Biochemist: The target is Immunity protein 35 domain-containing protein: MSEGSPTPPATPEEALAIVRSHYAEPKLADGSPAPMHVEEFDIGYLVYPEYPDSLDDSGEPQPAPPGGATIIVSKDTGETVTVPNLPTETAIALYRQQRQSRA

The starting minibinder is: PSKMLKLLIKIVEEVIRETEYYIEKGMEYHAREWNNLLKSLIDYFAMLIEERDEPDANLNKEDIKVAKKVLADMKKKYKRYKKLIKKIN

Folding the sequences together gives this model.
Amino acid sequence: MSEGSPTPPATPEEALAIVRSHYAEPKLADGSPAPMHVEEFDIGYLVYPEYPDSLDDSGEPQPAPPGGATIIVSKDTGETVTVPNLPTETAIALYRQQRQSRA
Amino acid sequence: PSKMLKLLIKIVEEVIRETEYYIEKGMEYHAREWNNLLKSLIDYFAMLIEERDEPDANLNKEDIKVAKKVLADMKKKYKRYKKLIKKIN
Repeated sequence: MSEGSPTPPATPEEALAIVRSHYAEPKLADGSPAPMHVEEFDIGYLVYPEYPDSLDDSGEPQPAPPGGATIIVSKDTGETVTVPNLPTETAIALYRQQRQSRA
Repeated sequence: PSKMLKLLIKIVEEVIRETEYYIEKGMEYHAREWNNLLKSLIDYFAMLIEERDEPDANLNKEDIKVAKKVLADMKKKYKRYKKLIKKIN
């Protein structure tokens, strides 16, 4: 529903709660909920699903599934944005640019 | 193109380079990892284009033209890389 007046998060747990209130819960290949990880940086929190090691039909290890996104929660406003699933430094750089463009 | 789109294109180019590198080296796991990141960029570009008419859209009209071309290229490469990766080993 509304992005109206979120309370800025003060903890990783609060950032995760904001994400869960706005975004569908990611699922593992078997349909169970994917564990969520939160990483803090100076102006926000990175929130993304953590996919455990899995096996393909032949029993070989495979990397995390293709696609998906990372959510960043602003420490200043509690607003969320979506960025691609990228290495942390790259995702943060994209977020900083996105935030600057909106200013 | 905007600073945001220029940054995105640099990221796309790096992901493509890494995917091709690991395919050439025959390193299936790493090639799949990088090609999966390329899919994330595909999903992201599709979202940016889909939201173009929203009040808080991230890309302007000129950027949308470029983004559509980049998206089409990524989709072709993603499909080609999947086939190449399946043939490793």

Structural biologist: Every structure and outcome here comes from computational prediction, with nothing measured at the bench.

Biochemist: The first round makes p.Ile11Val in the binder. What happens?

Structural biologist: It is expected to hurt. Ile11, on the binder's first helix, rests against target Leu86 and Thr90, while valine reaches only Thr90. The shorter side chain probably leaves that patch underfilled, though contacts shift elsewhere too. The starting design remains the current lead.

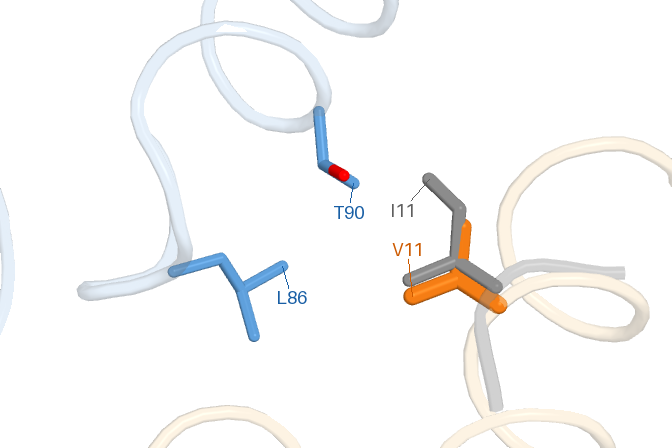
The p.Ile11Val edit, with the old side chain in gray, the new one in orange, and target Leu86 and Thr90 in blue. Each close-up shows one of several predicted models, with close polar atoms joined by dashes; the description keeps to bonds found in a majority of the models.

Biochemist: What about p.Ile11Leu together with p.Ser40Tyr?

Structural biologist: That pair is expected to hurt badly. Ser40, on the binder's second helix, hydrogen-bonds to the backbone of target Gly67 and Gly68, and the variant cannot be placed reliably on the target. A tyrosine ring may not fit so close to the backbone, but the reshaped side chain at binder position 11 could also contribute.

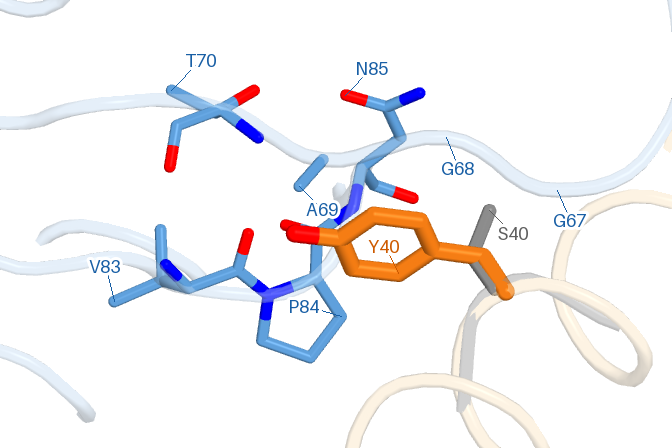
The p.Ser40Tyr edit, overlaid on the earlier pose near target Gly67, Gly68, Pro84 and Asn85.

Biochemist: And p.Lys39Ala, on the second helix?

Structural biologist: It is expected to make little difference, so the lysine stays. Binder Lys39 lies against target Pro66 and Gly67, and alanine keeps the Pro66 contact. The long, charged side chain seems to add little here.

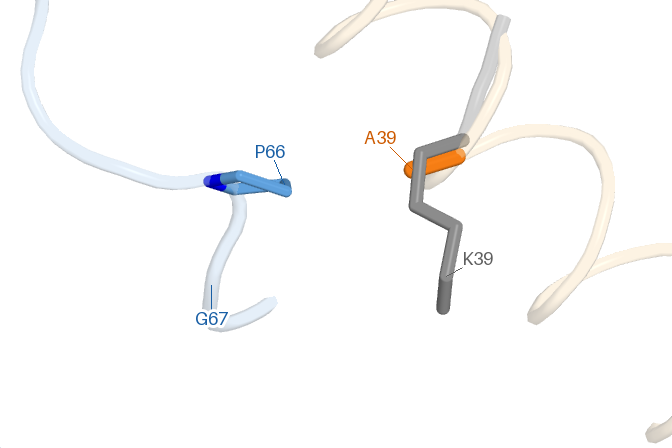
The p.Lys39Ala edit beside target Pro66 and Gly67.

Biochemist: How does p.Asp56Tyr fare, in the binder's loop?

Structural biologist: This edit is expected to hurt. Binder Asp56 forms a salt bridge with target Arg102. Tyrosine trades that for packing against target Val81, Gln98 and Arg102, while binder Leu7 loses target Gln97. Either the missing charge or the added bulk could be responsible.

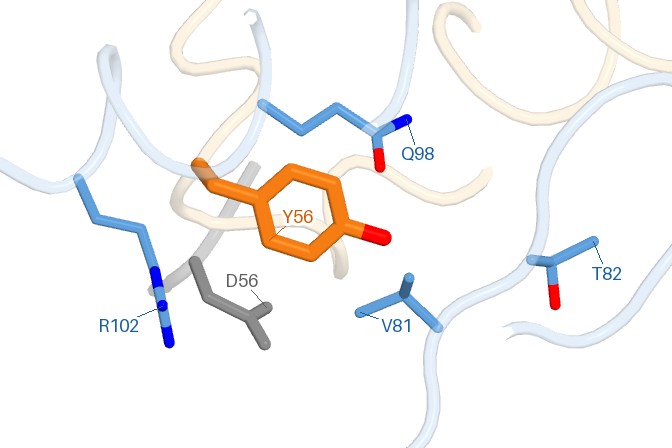
The p.Asp56Tyr edit near target Val81, Gln98 and Arg102, with the old binder overlaid on the new pose.

Biochemist: What does p.Tyr44Met do?

Structural biologist: It is expected to hurt a great deal. From the binder's second helix, Tyr44 covers target Val83, Pro84 and Leu94 and hydrogen-bonds to Gln98. With methionine, no dependable arrangement of the complex emerges. A flexible chain presumably cannot replace a broad ring with a polar tip.

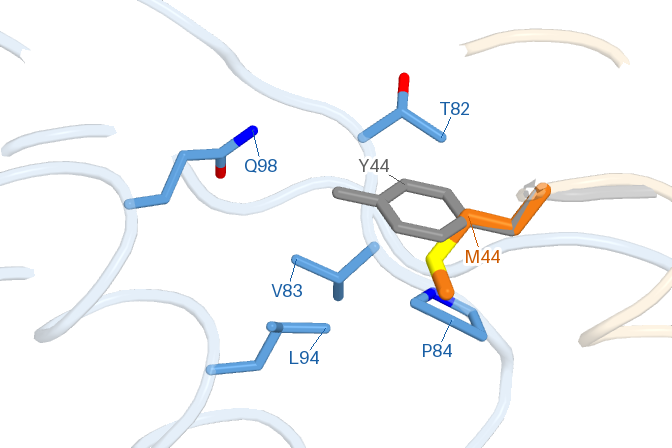
The p.Tyr44Met edit, overlaid on the earlier pose near target Val83, Pro84, Leu94 and Gln98.

Biochemist: Back in the loop, what comes of p.Asn58Leu?

Structural biologist: It is expected to help, and this variant becomes the current lead. Binder Asn58 touches target Gln98 and hydrogen-bonds to it; leucine keeps only the packing. Binder Asp56 also loses its salt bridge to target Arg102. A nonpolar side chain may sit more comfortably here, but the contacts alone don't explain the gain.

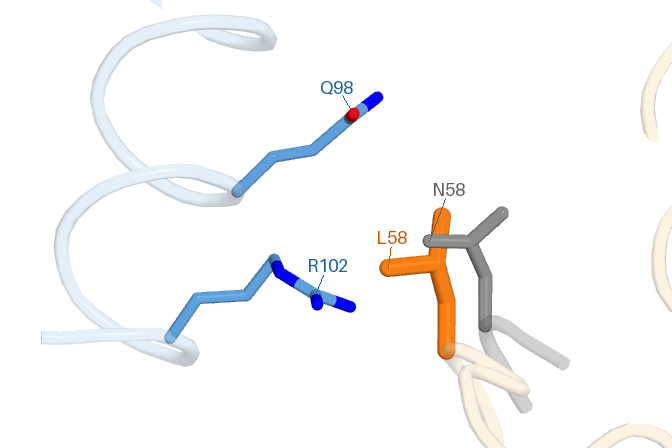
The p.Asn58Leu edit beside target Gln98 and Arg102.

Biochemist: With Leu58 in place, how about p.Tyr29Arg?

Structural biologist: Arginine there is expected to hurt. Tyr29, early in the binder's second helix, lies along target Pro61, Gln62 and Pro63, whereas arginine finds no lasting partner. Binder Glu33 and Asn36 also lose contact with target prolines. Aromatic rings stack well on proline, which may be what arginine lacks.

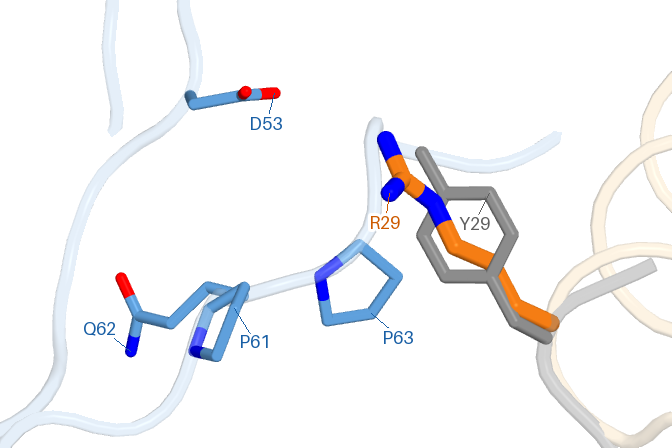
The p.Tyr29Arg edit near target Asp53, Pro61, Gln62 and Pro63.

Biochemist: The next round combines p.Glu28Lys and p.Leu37Phe, both on the second helix. What is the outcome?

Structural biologist: Together they are expected to help, and both enter the current lead. Binder Leu37 touches only target Pro87, while phenylalanine spreads across Asn85, Leu86 and Pro87. Binder Glu28 has no stable partner, and lysine merely grazes the target's Asp56. Binder Tyr29 also gains a hydrogen bond to target Asp53, although contacts with target Pro65 and Gly67 are lost. The larger ring looks the likelier cause, but this round cannot separate the edits.

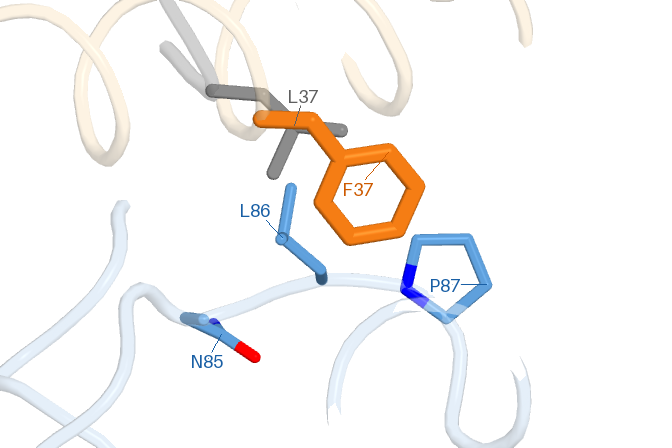
The p.Leu37Phe edit beside target Asn85, Leu86 and Pro87.

Biochemist: What about p.Tyr29Phe with p.Arg32His?

Structural biologist: The combination is expected to hurt. Without its hydroxyl, binder residue 29 still meets target Pro61 and Pro63 but loses Asp53 and Gln62. One helical turn along, binder Arg32 forms a salt bridge with target Asp56 and a hydrogen bond with Gln62; histidine retains only packing against target Pro63. The lost polar pairings probably matter, though either edit could dominate.

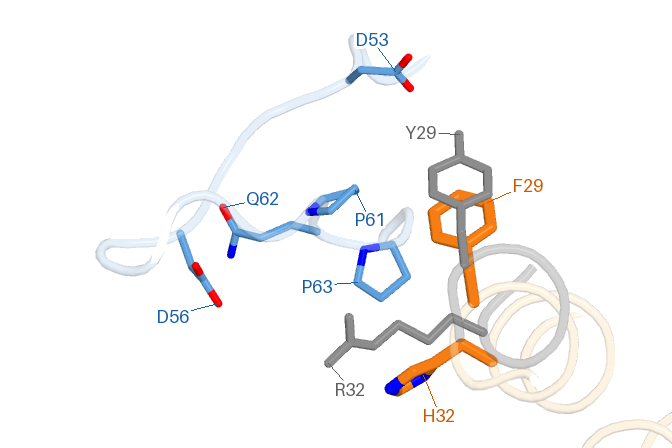
The p.Tyr29Phe and p.Arg32His edits near target Asp53, Asp56, Pro61, Gln62 and Pro63.

Biochemist: And p.Val15Leu, on the first helix?

Structural biologist: No real change is expected, and the current lead keeps valine. Either side chain only brushes target Leu86, suggesting a peripheral position. Binder Leu41 loses its own contact with Leu86 at no evident cost.

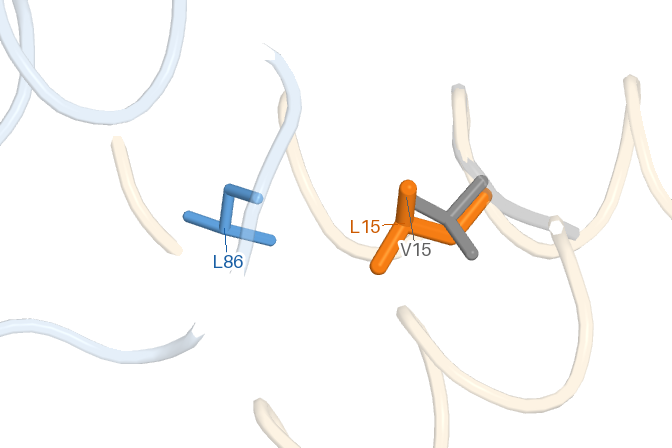
The p.Val15Leu edit beside target Leu86.

Biochemist: How do p.Asn36Glu and p.Tyr44Phe do together?

Structural biologist: They are expected to hurt. At binder position 36, glutamate stays against target Pro66 but lacks asparagine's hydrogen bond to the Ala64 backbone. Binder Phe44 keeps target Pro84 and Leu94, giving up Val83 and the hydrogen bond to Gln98. Each edit removes a hydrogen-bond donor, so either could account for the decline.

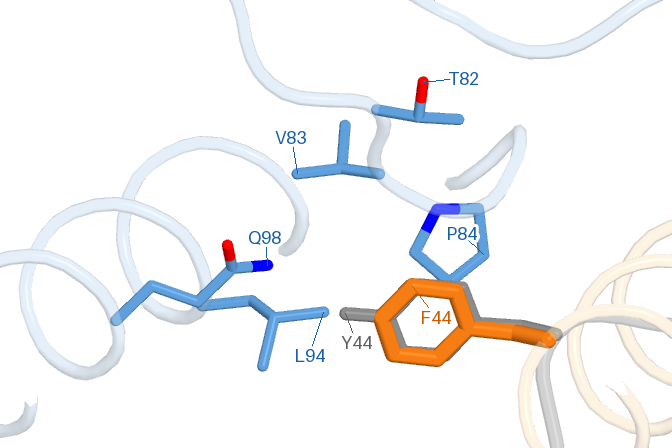
The p.Tyr44Phe edit near target Val83, Pro84, Leu94 and Gln98.

Biochemist: What follows from p.Met4Arg plus p.Ser40Ala?

Structural biologist: This pair is also expected to hurt. Met4, on the binder's first helix, nestles against target Leu94, Gln97 and Gln98. Arginine hydrogen-bonds to those glutamines and the Leu94 backbone, but binder Tyr44 loses its hold on Leu94 and Gln98. At binder position 40, alanine keeps target Asn85 and exchanges Pro84 for Gly67. Arginine may be unsettling Tyr44, though its effect isn't isolated.

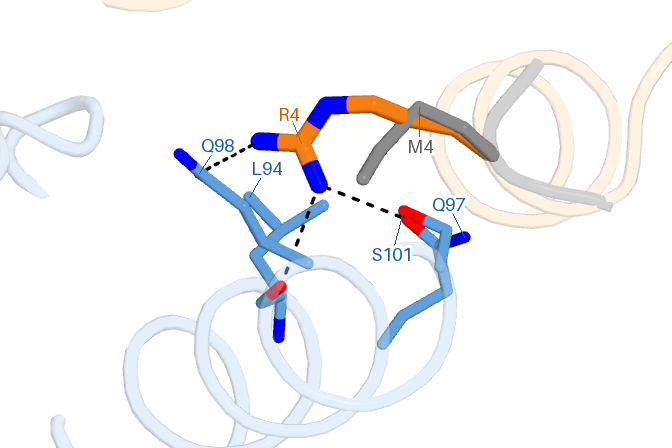
The p.Met4Arg edit near target Leu94, Gln97, Gln98 and Ser101.

Biochemist: What if p.Phe37Leu restores the leucine while Lys28 stays?

Structural biologist: The reversal is expected to hurt. Leucine keeps target Pro87 but no longer reaches Asn85 or Leu86. Binder Trp34 also loses target Pro87, and binder Arg32 its hydrogen bond to target Gln62. Since only one residue changes, Phe37 earns credit of its own, probably for covering more of this target loop.

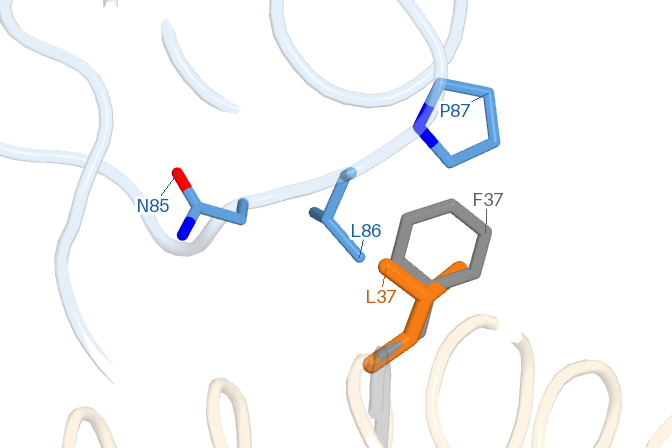
The p.Phe37Leu edit beside target Asn85, Leu86 and Pro87.

Biochemist: And p.Asn36Ile with p.Leu41His, both on the second helix?

Structural biologist: Those are expected to hurt severely. In the current lead, Asn36 bonds to the backbone of target Ala64, and Leu41 sits on target Pro84 and Leu86. The variant's placement is too uncertain to read contacts from. Isoleucine's side chain cannot hydrogen-bond, and histidine brings polarity to a nonpolar patch, so both are plausible causes.

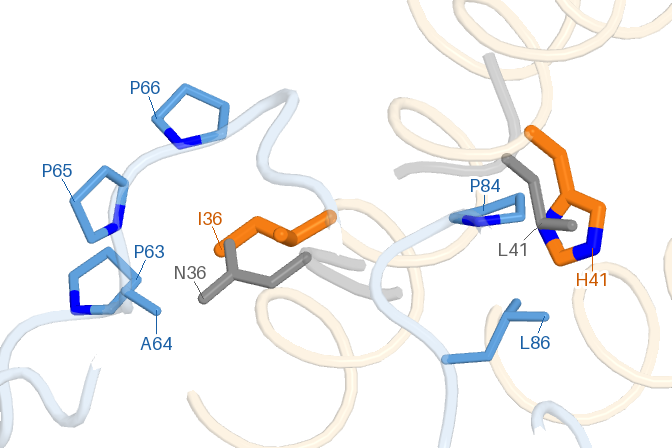
The p.Asn36Ile and p.Leu41His edits with target Ala64, Pro66, Pro84 and Leu86.

Biochemist: How about p.Met4Ser alongside p.Arg32Tyr?

Structural biologist: They are expected to hurt by a wide margin. Binder Ser4 only skims target Gln97 and Ser101, giving up methionine's packing. Binder Tyr32 finds target Pro61 and the Ala64 backbone, but forfeits arginine's links to target Asp56, Gln62 and Pro63. Weakening separate parts of the interface at once may explain the size of the drop.

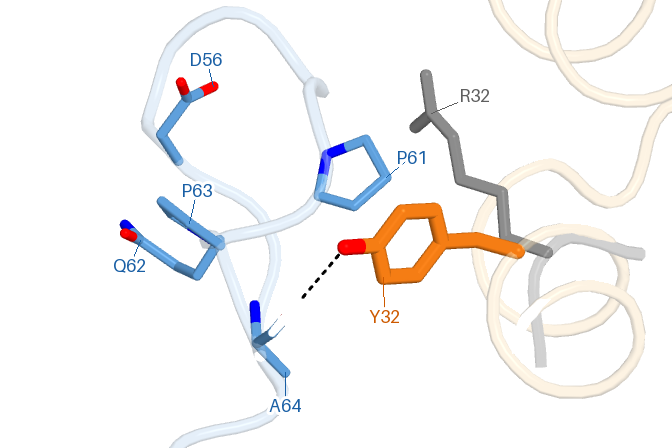
The p.Arg32Tyr edit near target Asp56, Pro61, Gln62, Pro63 and Ala64.

Biochemist: What does p.Tyr29Ile do on its own?

Structural biologist: Isoleucine is expected to hurt. It touches only target Pro61, losing Gln62, Pro63 and the hydrogen bond to Asp53, and binder Arg32 stops hydrogen-bonding to target Gln62. Taken with the arginine and phenylalanine variants, this suggests that the site prefers a ring bearing a hydroxyl.

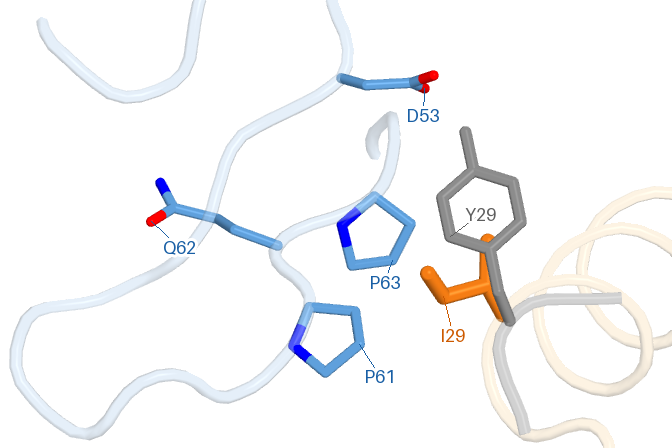
The p.Tyr29Ile edit near target Asp53, Pro61, Gln62 and Pro63.

Biochemist: Suppose p.Met4Arg is paired with p.Glu33Asn?

Structural biologist: That is expected to hurt. Binder Arg4 keeps methionine's partners and adds hydrogen bonds to target Gln97 and Gln98, while Asn33, on the second helix, meets target Pro63 more fully than glutamate does. Yet binder Tyr44 loses target Leu94, and binder Arg32 its hydrogen bond to target Gln62. Both Arg4 variants share those losses, which casts suspicion on arginine without proving the case.

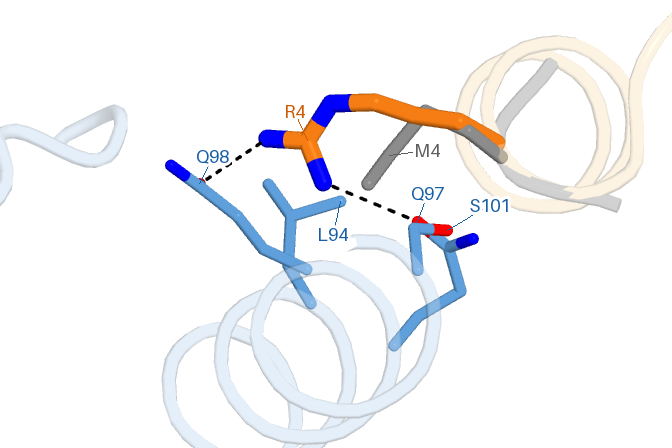
The p.Met4Arg edit beside target Leu94, Gln97, Gln98 and Ser101.

Biochemist: And p.Leu41Glu?

Structural biologist: Glutamate is expected to hurt. It keeps target Pro84 but loses Leu86, and binder Tyr44 parts from target Leu94. The Leu86 contact also disappears harmlessly with p.Val15Leu, so the likelier problem is placing a charge against a nonpolar surface.

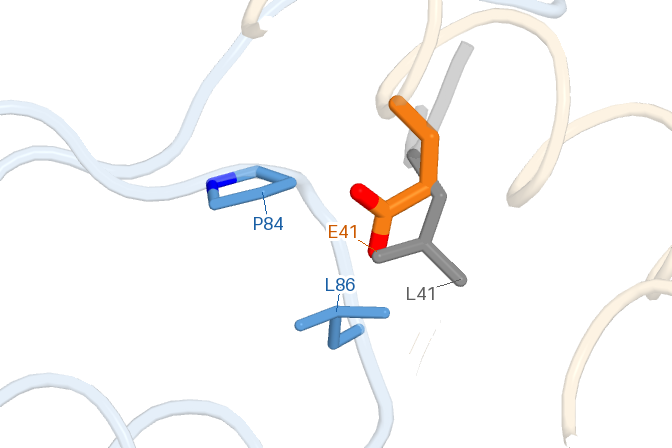
The p.Leu41Glu edit beside target Pro84 and Leu86.

Biochemist: Which design comes out best overall?

Structural biologist: The one carrying p.Glu28Lys, p.Leu37Phe and p.Asn58Leu. It is predicted to be far better than the start, with a confidently modelled interface. Its sequence is: PSKMLKLLIKIVEEVIRETEYYIEKGMKYHAREWNNFLKSLIDYFAMLIEERDEPDALLNKEDIKVAKKVLADMKKKYKRYKKLIKKIN

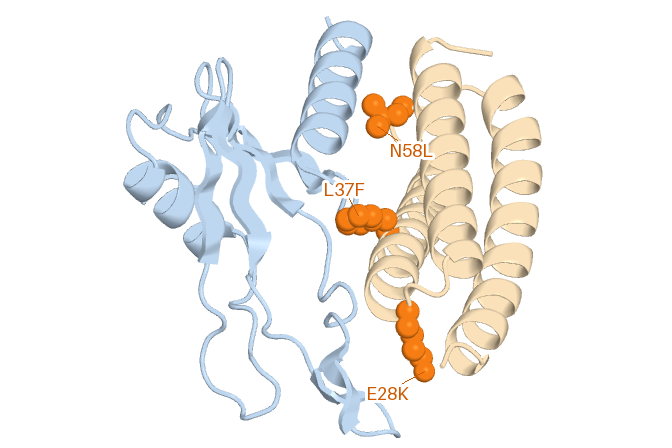
The final complex, with the target in pale blue, the binder in pale orange, and side chains that differ from the start as orange spheres.

Biochemist: So what does this target want from a binder?

Structural biologist: The predictions favor broad nonpolar coverage of target Pro84, Leu86, Pro87 and Leu94. The binder supplies it through Met4, Leu7, Leu8 and Ile11 on one helix and Phe37, Leu41 and Tyr44 on the next. In the binder's loop, they favor Leu58 against target Gln98 and Asp56 near target Arg102.

They also favor well-placed polar groups: binder Tyr29 lying across the target's prolines to reach Asp53, and Tyr44 reaching target Gln98. Binder Arg32 pairing with target Asp56, Asn36 bonding to the target backbone, and a small Ser40 all appear useful, though that evidence comes from combined edits. Binder positions 15 and 39 tolerate the edits tried, and Lys28's contribution remains unclear.

The predictions argue against smaller side chains at binder positions 11 and 37, replacing the tyrosines at 29 or 44, a negative charge at 41, and probably arginine or serine at 4.